Side-chain swaps in a minibinder against a Coriobacteriia protein

The target was the nucleotidyltransferase substrate binding protein like protein from Coriobacteriia.

Target sequence: MTESSYTDRLANLNDLIWELGQAYDKPVFEDTYVLSGLLSKFKLAFDLSWKLMKDVLIQRYGIVDWAKGSPREAIEQAAYNGIIEDDARWNEMRLVRNELSHNYNAEFALDCARRVLDDWIPFLQAFGKDINAKVDAWRAQEESSGQGGEEG

Starting binder sequence: SRLAREVLEMVGAGNLNADEKGRPLVRLNSDEIARTIEEIYRRFAPRMSADDKRKFIKLLEGLQAMFSGPAFDEVVSRVLADLKAQVQ

This is the structural model for those sequences.
């Protein structure tokens, strides 16, 4: 169970990234419920992303010595350990996510939705592509190592 | 198969929930996704309308944005090339 718990969070993140990718065919700027749905899914995708980073750091890398376990700390550790490359971009997303929770207004929401469609969805899709490939490689490596000539 | 019939219906509707257990394709690993895509194409391509094929192309391109791998890349690239050759 412990070896696969980050895979459950990855599966949930994949659902959200897929759903975000469907937004280009939706009336984001003509229907406030669609706008709110997009922004809610964006916030959740960010939240699942940093929590996935932390799960992987704990479960695969053995990094258990956390000061706060905050999103900023998870992003920092993920970059340090090579799980992500662009911690500055992730921290930018963190600030946008926090602003949506604290200082929501109509003009900010529309601006954020534009940036989500133009920039953040492709960024999250690229993260998904990278982390899915890493998890697949780890699974394949474990299968090969478990069947290596050590027992024979 | 049972899963393939459900998936063909979802492809026609623009949605994908593709395995027999009701799990969305994006919850599978890349090898499982590749096998599912190949089976869908093999079993249902002759019955897909041009519109169904265009929806399937869009779905495959969406998966390429989030997934990669030797088997995945080979299968998805081949199926995309075939589908694009069949539509205008």
């Amino acid at each position: 169970m412990t070896e696969s718990s980050y895979t459950d969070r990855l599966a949930n993140l994949n659902d959200l990234i897929w759903e975000l990718g469907q937004a280009y065919d939706k009336p984001v700027f003509e229907d406030t419920y669609v706008l709110s749905g997009l922004l809610s899914k964006f916030k959740l995708a960010f939240d699942l992303s940093w929590k996935l980073m932390k799960d992987v750091l704990i479960q695969r890398y053995g990094i258990v010595d956390w000061a706060k376990g905050s999103p900023r700390e998870a992003i920092e550790q993920a970059a340090y350990n090579g799980i992500i490359e662009d911690d500055a971009r992730w921290n930018e997303m963190r600030l946008v996510r926090n602003e949506l929770s604290h200082n929501y207004n109509a003009e900010f929401a529309l601006d954020c939705a534009r940036r989500v469609l133009d920039d953040w969805i492709p960024f999250l899709q690229a993260f998904g592509k990278d982390i899915n490939a890493k998890v697949d490689a780890w699974r394949a490596q474990e299968e090969s190592s478990g069947q290596g000539g050590e027992e024979g | 198969s049972r899963l393939a019939r459900e998936v063909l219906e979802m492809v026609g509707a623009g949605n994908l929930n593709a395995d027999e257990k009701g799990r969305p394709l994006v919850r599978l690993n890349s090898d499982e996704i590749a096998r599912t895509i190949e089976e869908i194409y093999r079993r249902f391509a002759p019955r897909m309308s041009a519109d169904d094929k265009r929806k399937f192309i869009k779905l495959l391109e969406g998966l390429q944005a989030m997934f990669s791998g030797p088997a995945f890349d080979e299968v998805v690239s081949r199926v995309l090339a075939d589908l694009k050759a069949q539509v205008q």

All structures and binding outcomes here were predicted by computer, and none was measured.

The first mutant carried the swap L63R, and computed binding fell sharply. In the parent, meaning the best design so far, L63 on the binder's fourth helix lay against the target's W18. With arginine, the binder could not be placed reliably. Leucine suits the broad, greasy ring of tryptophan, and partly burying a charge there was probably costly.

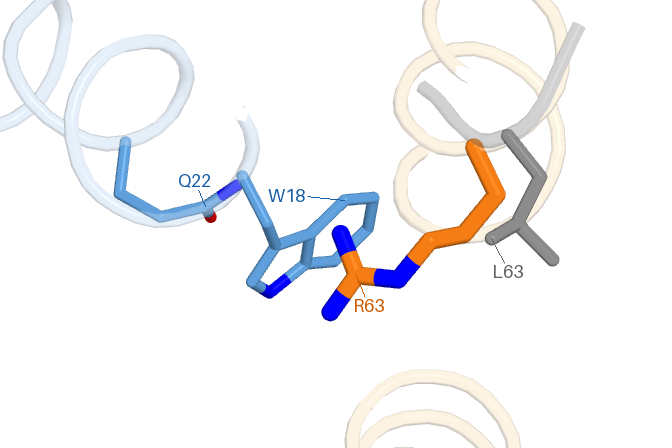
L63R overlaid on the parent's pose near target W18 and Q22, with the old side chain gray, the new one orange and target residues blue. The close-ups each come from a single predicted structure, whose polar contacts are dashed; some don't hold up in repeat predictions, and the text doesn't count them.

S30K, in the binder's third helix, also sent computed binding far down. Serine had hydrogen-bonded to the target's D136 through both backbone and side chain, whereas the mutant had no dependable pose. Lysine might seem a natural partner for aspartate, but it was probably too long to reproduce that close fit.

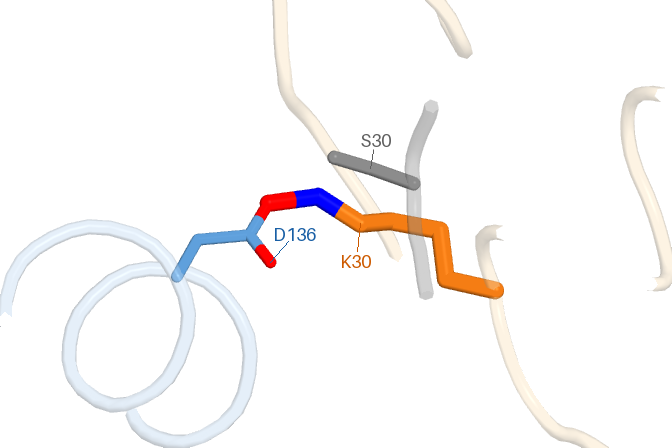
The S30K swap beside target D136.

With K55R, in the fourth helix, computed binding stayed about level, and the parent was retained. Neither lysine nor arginine kept up a contact with the target, so exchanging one positive side chain for another apparently disturbed little.

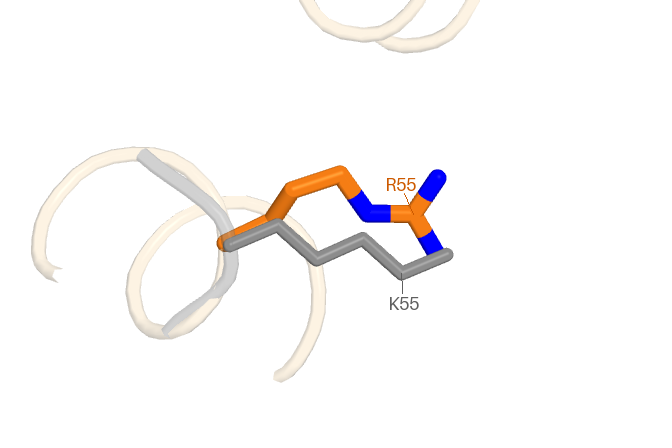
The K55R swap, with no target residue near enough to show.

The next mutant combined R27H, K58R and F67L, and computed binding dropped steeply. R27, on the binder's second helix, had formed a salt bridge with target D15 and hydrogen bonds with target N12 and the A11 backbone. Binder K58 had paired with target D25, and the binder's loop residue F67 had rested on target N132. No trustworthy complex emerged. Histidine lacks arginine's reach and steady charge, but this mutant could not separate the effects of the swaps.

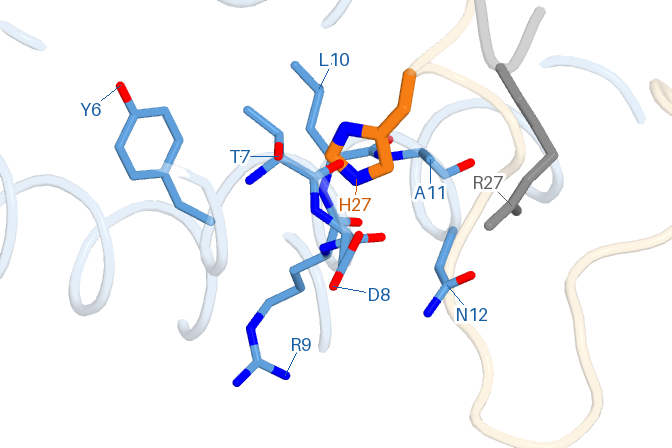
R27H overlaid on the parent's pose, with target residues Y6 through N12.

A65T left computed binding essentially unchanged and was not kept. Alanine, in the binder's fourth helix, had touched the target's Q125, and threonine did the same. The site seemed to have room for a slightly larger side chain without rewarding the added hydroxyl.

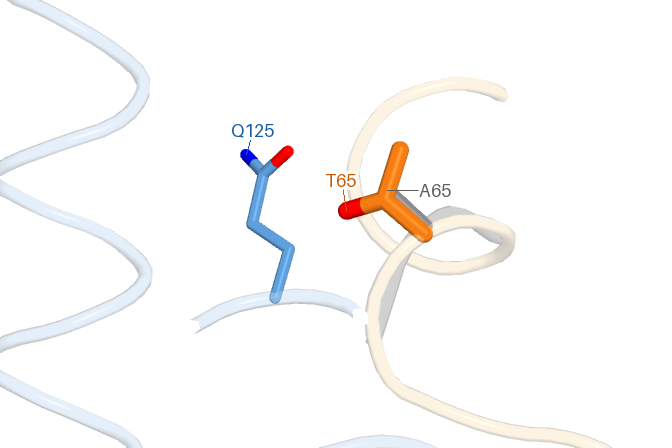
The A65T swap next to target Q125.

When L59V, Q64W and M66A were made together in the fourth helix, computed binding went far down. Binder L59 had leaned on target W18, and the backbone of binder Q64 had hydrogen-bonded to target K129. Binder M66 had nestled among target N14, I17 and W18, its backbone bonding to target K129 and N132. The mutant's placement was uncertain. Smaller side chains around the target's tryptophan may have left gaps, though the added bulk at binder position 64 could also have interfered.

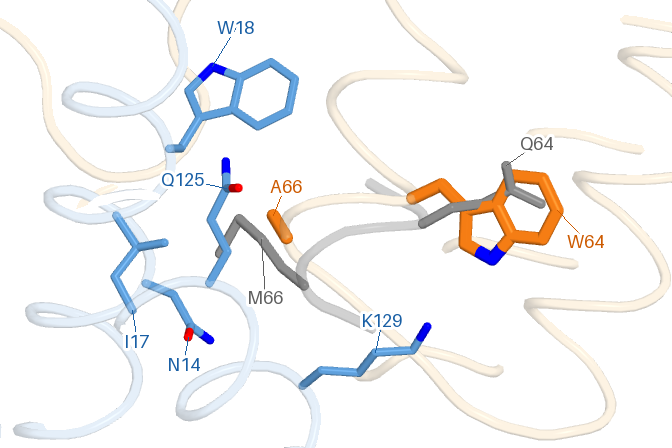
M66A and Q64W superimposed on the parent's pose, with target N14, I17, W18, Q125 and K129.

The loop swap S68K brought a large fall in computed binding. Serine had sat against the target's K129, and the lysine mutant found no convincing position on the target. A long, positive side chain beside another lysine plausibly introduced repulsion, crowding or both.

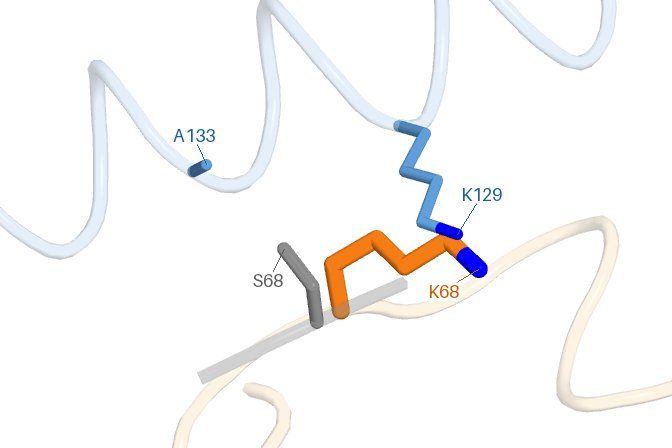
S68K placed on the parent's pose near target K129 and A133.

Computed binding went down heavily with A65Y. The parent's alanine had met the target's Q125, but no reliable arrangement was predicted with tyrosine. Since threonine had been tolerated, size was the likely problem: a site that accepts a small addition may still have no space for an aromatic ring.

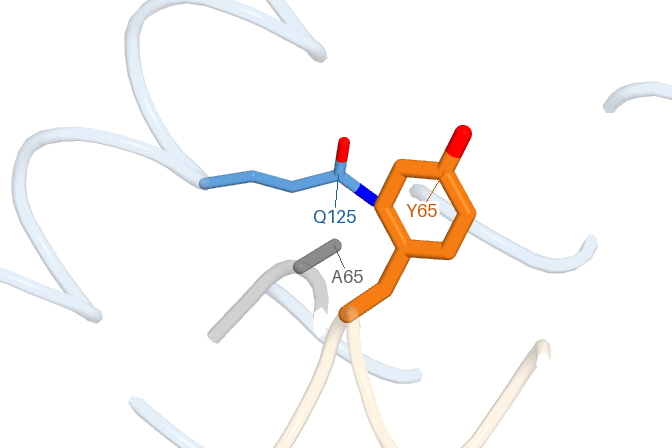
A65Y overlaid on the parent's pose beside target Q125.

P24Q, D31K and K58E together lowered computed binding greatly. Binder P24, in the second helix, had only grazed target D15, while binder D31 and K58 had formed salt bridges with target R139 and D25, respectively. The mutant gave no credible pose. Both charge reversals would have set like charges face to face, a plausible cause, although neither was tested alone.

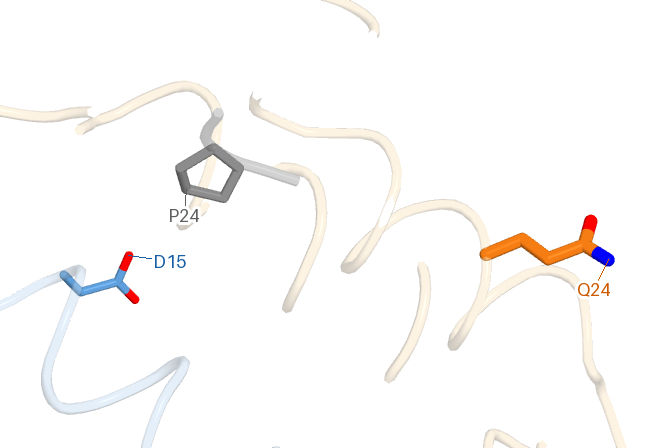
P24Q superimposed on the parent's pose near target D15.

On its own, F67L cut computed binding severely. The binder's phenylalanine had lain against the target's N132, and with leucine the complex became uncertain. A flat ring may cover an amide side chain better than branched leucine can, or it may have supported the binder's loop. This swap could have sufficed to sink the earlier mutant containing it, which did not show that R27H and K58R were harmless.

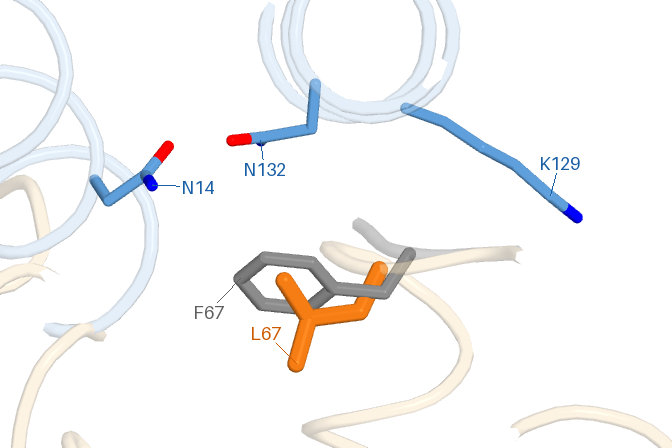
F67L placed on the parent's pose, with target N14, K129 and N132.

With D31W, in the third helix, computed binding went up, and this mutant became the parent. Aspartate had made a salt bridge with the target's R139, whereas tryptophan lay against both D136 and R139 of the target. An indole ring can cover arginine's flat end and hydrocarbon stem, which may be worth more than a charge pair competing with water. Removing a negative charge near target D136 may have helped too.

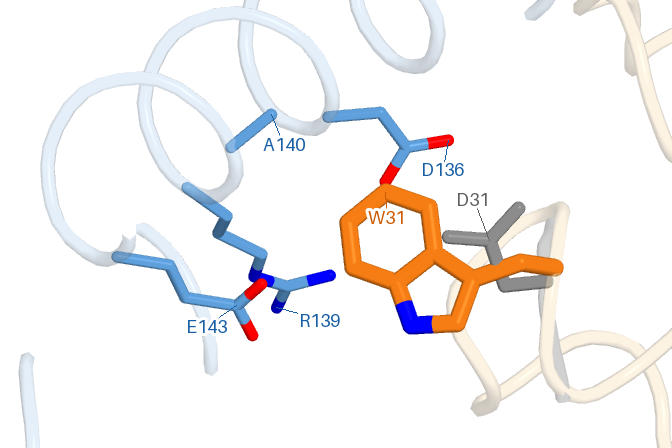
The D31W swap among target D136, R139, A140 and E143.

L59Q made little difference to computed binding, so the parent kept its leucine. That leucine had pressed against the target's W18, while glutamine only brushed it. The contact appeared dispensable, a reminder that touching a target residue does not always mean contributing much.

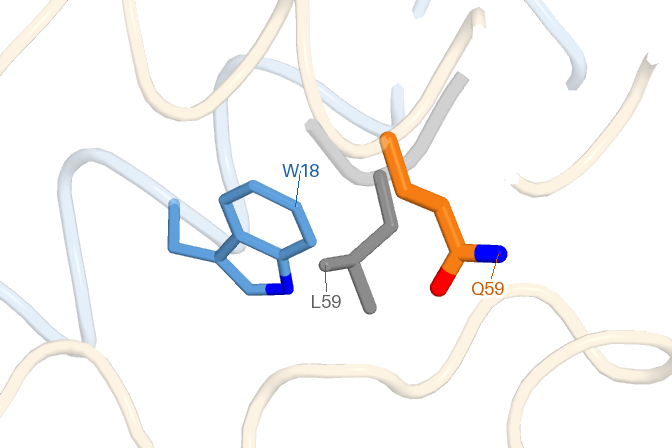
The L59Q swap beside target W18.

After M66D, computed binding plunged. Methionine had fitted against the target's N14, I17 and W18, and the aspartate mutant could not be positioned with confidence. Short and charged, aspartate probably failed to fill this largely nonpolar spot and paid a price for shedding water. Here a lone swap showed that binder position 66 mattered in its own right.

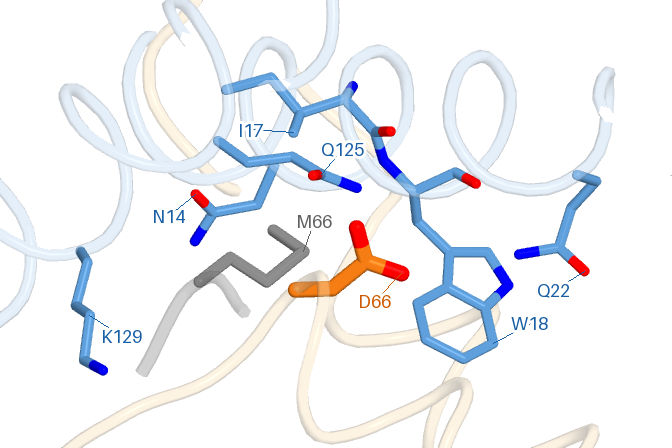
M66D overlaid on the parent's pose, with target N14, I17, W18, Q22, Q125 and K129.

R27V drove computed binding far below the parent's. Arginine's salt bridge to target D15 and hydrogen bonds to target A11 and N12 gave way to simple packing of valine against target T7, L10 and A11. The binder also shifted: its V26 lost a backbone hydrogen bond to target N14 and its packing against target N14 and W18, while its F67 newly met target N14. Arginine's polar network thus seemed to hold the neighboring contacts in register.

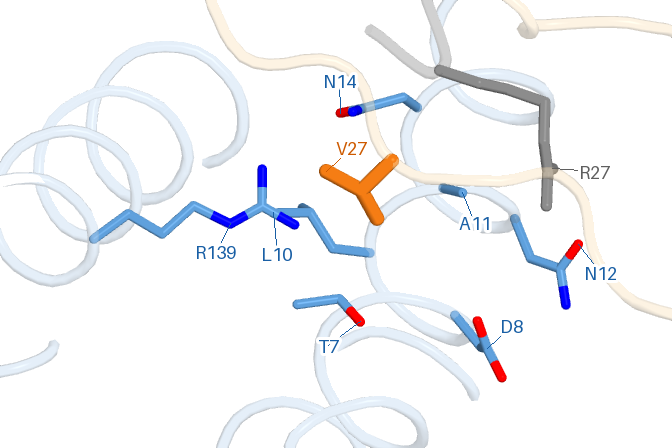
The R27V swap with target T7, D8, L10, A11, N12, N14 and R139.

A mutant bearing S30A, K58E and Q64S showed a steep decline in computed binding, and its pose was unresolved. Alanine removed the hydroxyl that had bonded to target D136, and glutamate put a negative charge where lysine had paired with target D25. Binder Q64 had reached target K129 through its backbone, which serine could in principle still do. The first two swaps were therefore likelier culprits, but none was isolated.

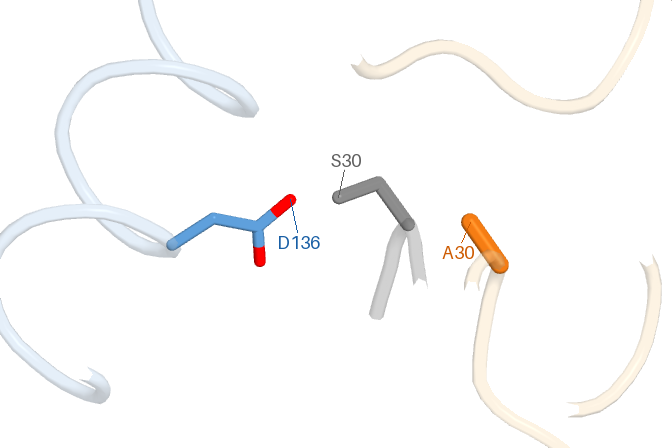
S30A superimposed on the parent's pose next to target D136.

Combining R27M, M66Q and S68E likewise took computed binding a long way down, leaving no reliable complex to inspect. Methionine could not supply arginine's salt bridge to target D15, glutamine brought a polar group to the patch around target I17 and W18, and glutamate replaced the small serine beside target K129. Any attraction to that lysine apparently failed to compensate, though the individual effects remained unknown.

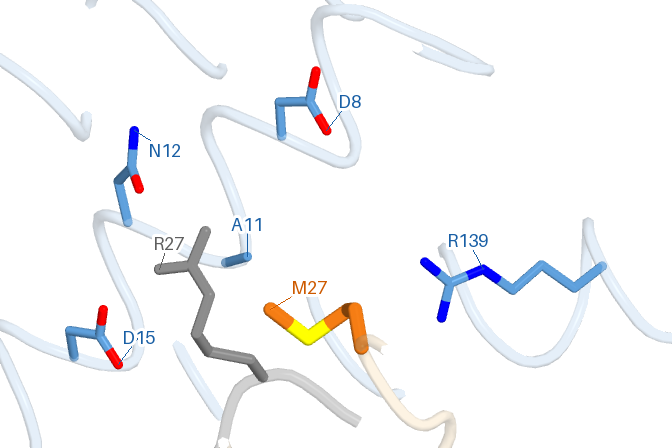
R27M placed on the parent's pose, with target D8, A11, N12, D15 and R139.

K21I, P24Q and L59M came together, and computed binding rose, so all three passed into the new parent. In the binder's second helix, position 21 had no lasting target contact before or after, and position 24 lost its faint touch on target D15. Binder M59 lay against target W18, as leucine had. Elsewhere, binder D19 gained a backbone hydrogen bond to that tryptophan, and binder R23 settled against it. Replacing proline, which disrupts helical hydrogen bonding, may have let the second helix sit better, but no single swap could be credited.

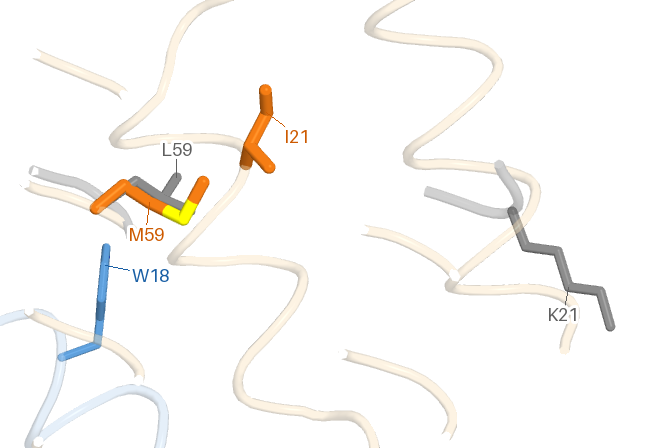
The L59M and K21I swaps, with target W18.

With L3N, D19G and K84R, computed binding held roughly steady, and the parent stayed. Binder positions 3 and 84, in the first and fifth helices, made no persistent target contact in either form. Glycine at binder position 19 lost aspartate's contact with target Q22 but preserved the hydrogen bond to target W18. That bond came from the backbone, which may explain why the side chain was expendable.

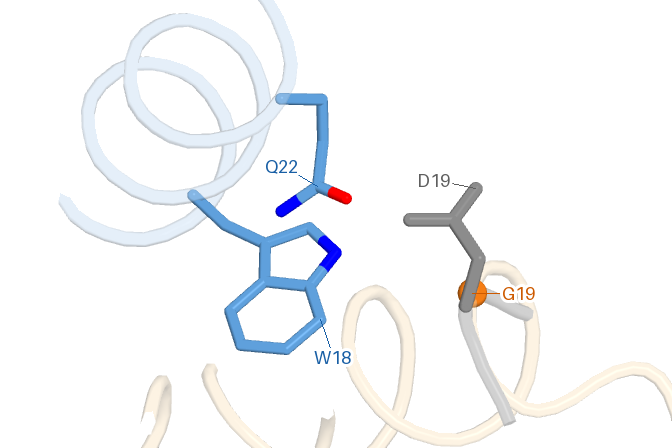
The D19G swap near target W18 and Q22.

The best design overall carried K21I, P24Q, D31W and L59M. Its computed binding was higher than the starting binder's, and its interface was predicted with confidence.

Final binder sequence: SRLAREVLEMVGAGNLNADEIGRQLVRLNSWEIARTIEEIYRRFAPRMSADDKRKFIKMLEGLQAMFSGPAFDEVVSRVLADLKAQVQ

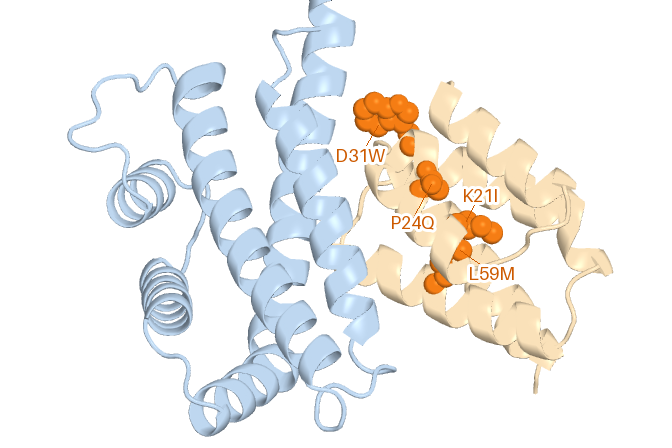
The whole final complex, with the target pale blue, the binder pale orange and side chains that differ from the start as orange spheres.

The predictions favored a binder that surrounded the target's W18, with nonpolar L63 and M66 at the center and further contacts from binder V26, R23 and the D19 backbone. Binder position 59 was more forgiving, accepting leucine, glutamine or, alongside other swaps, methionine. Around this patch, the predictions favored arginine at binder position 27 for target A11, N12 and D15, and serine at binder position 30 for target D136. They also preferred aromatic rings at binder W31, against target D136 and R139, and at binder F67, against target N132.

Small residues fared best at binder positions 65 and 68. Keeping binder K58 opposite target D25 looked prudent, although it was never changed alone. The binder swaps to avoid, judging by predicted binding, were those that put a charge at 63 or 66, lysine at 30 or 68, a bulky ring at 65, a short nonpolar side chain at 27, or leucine in place of the ring at 67.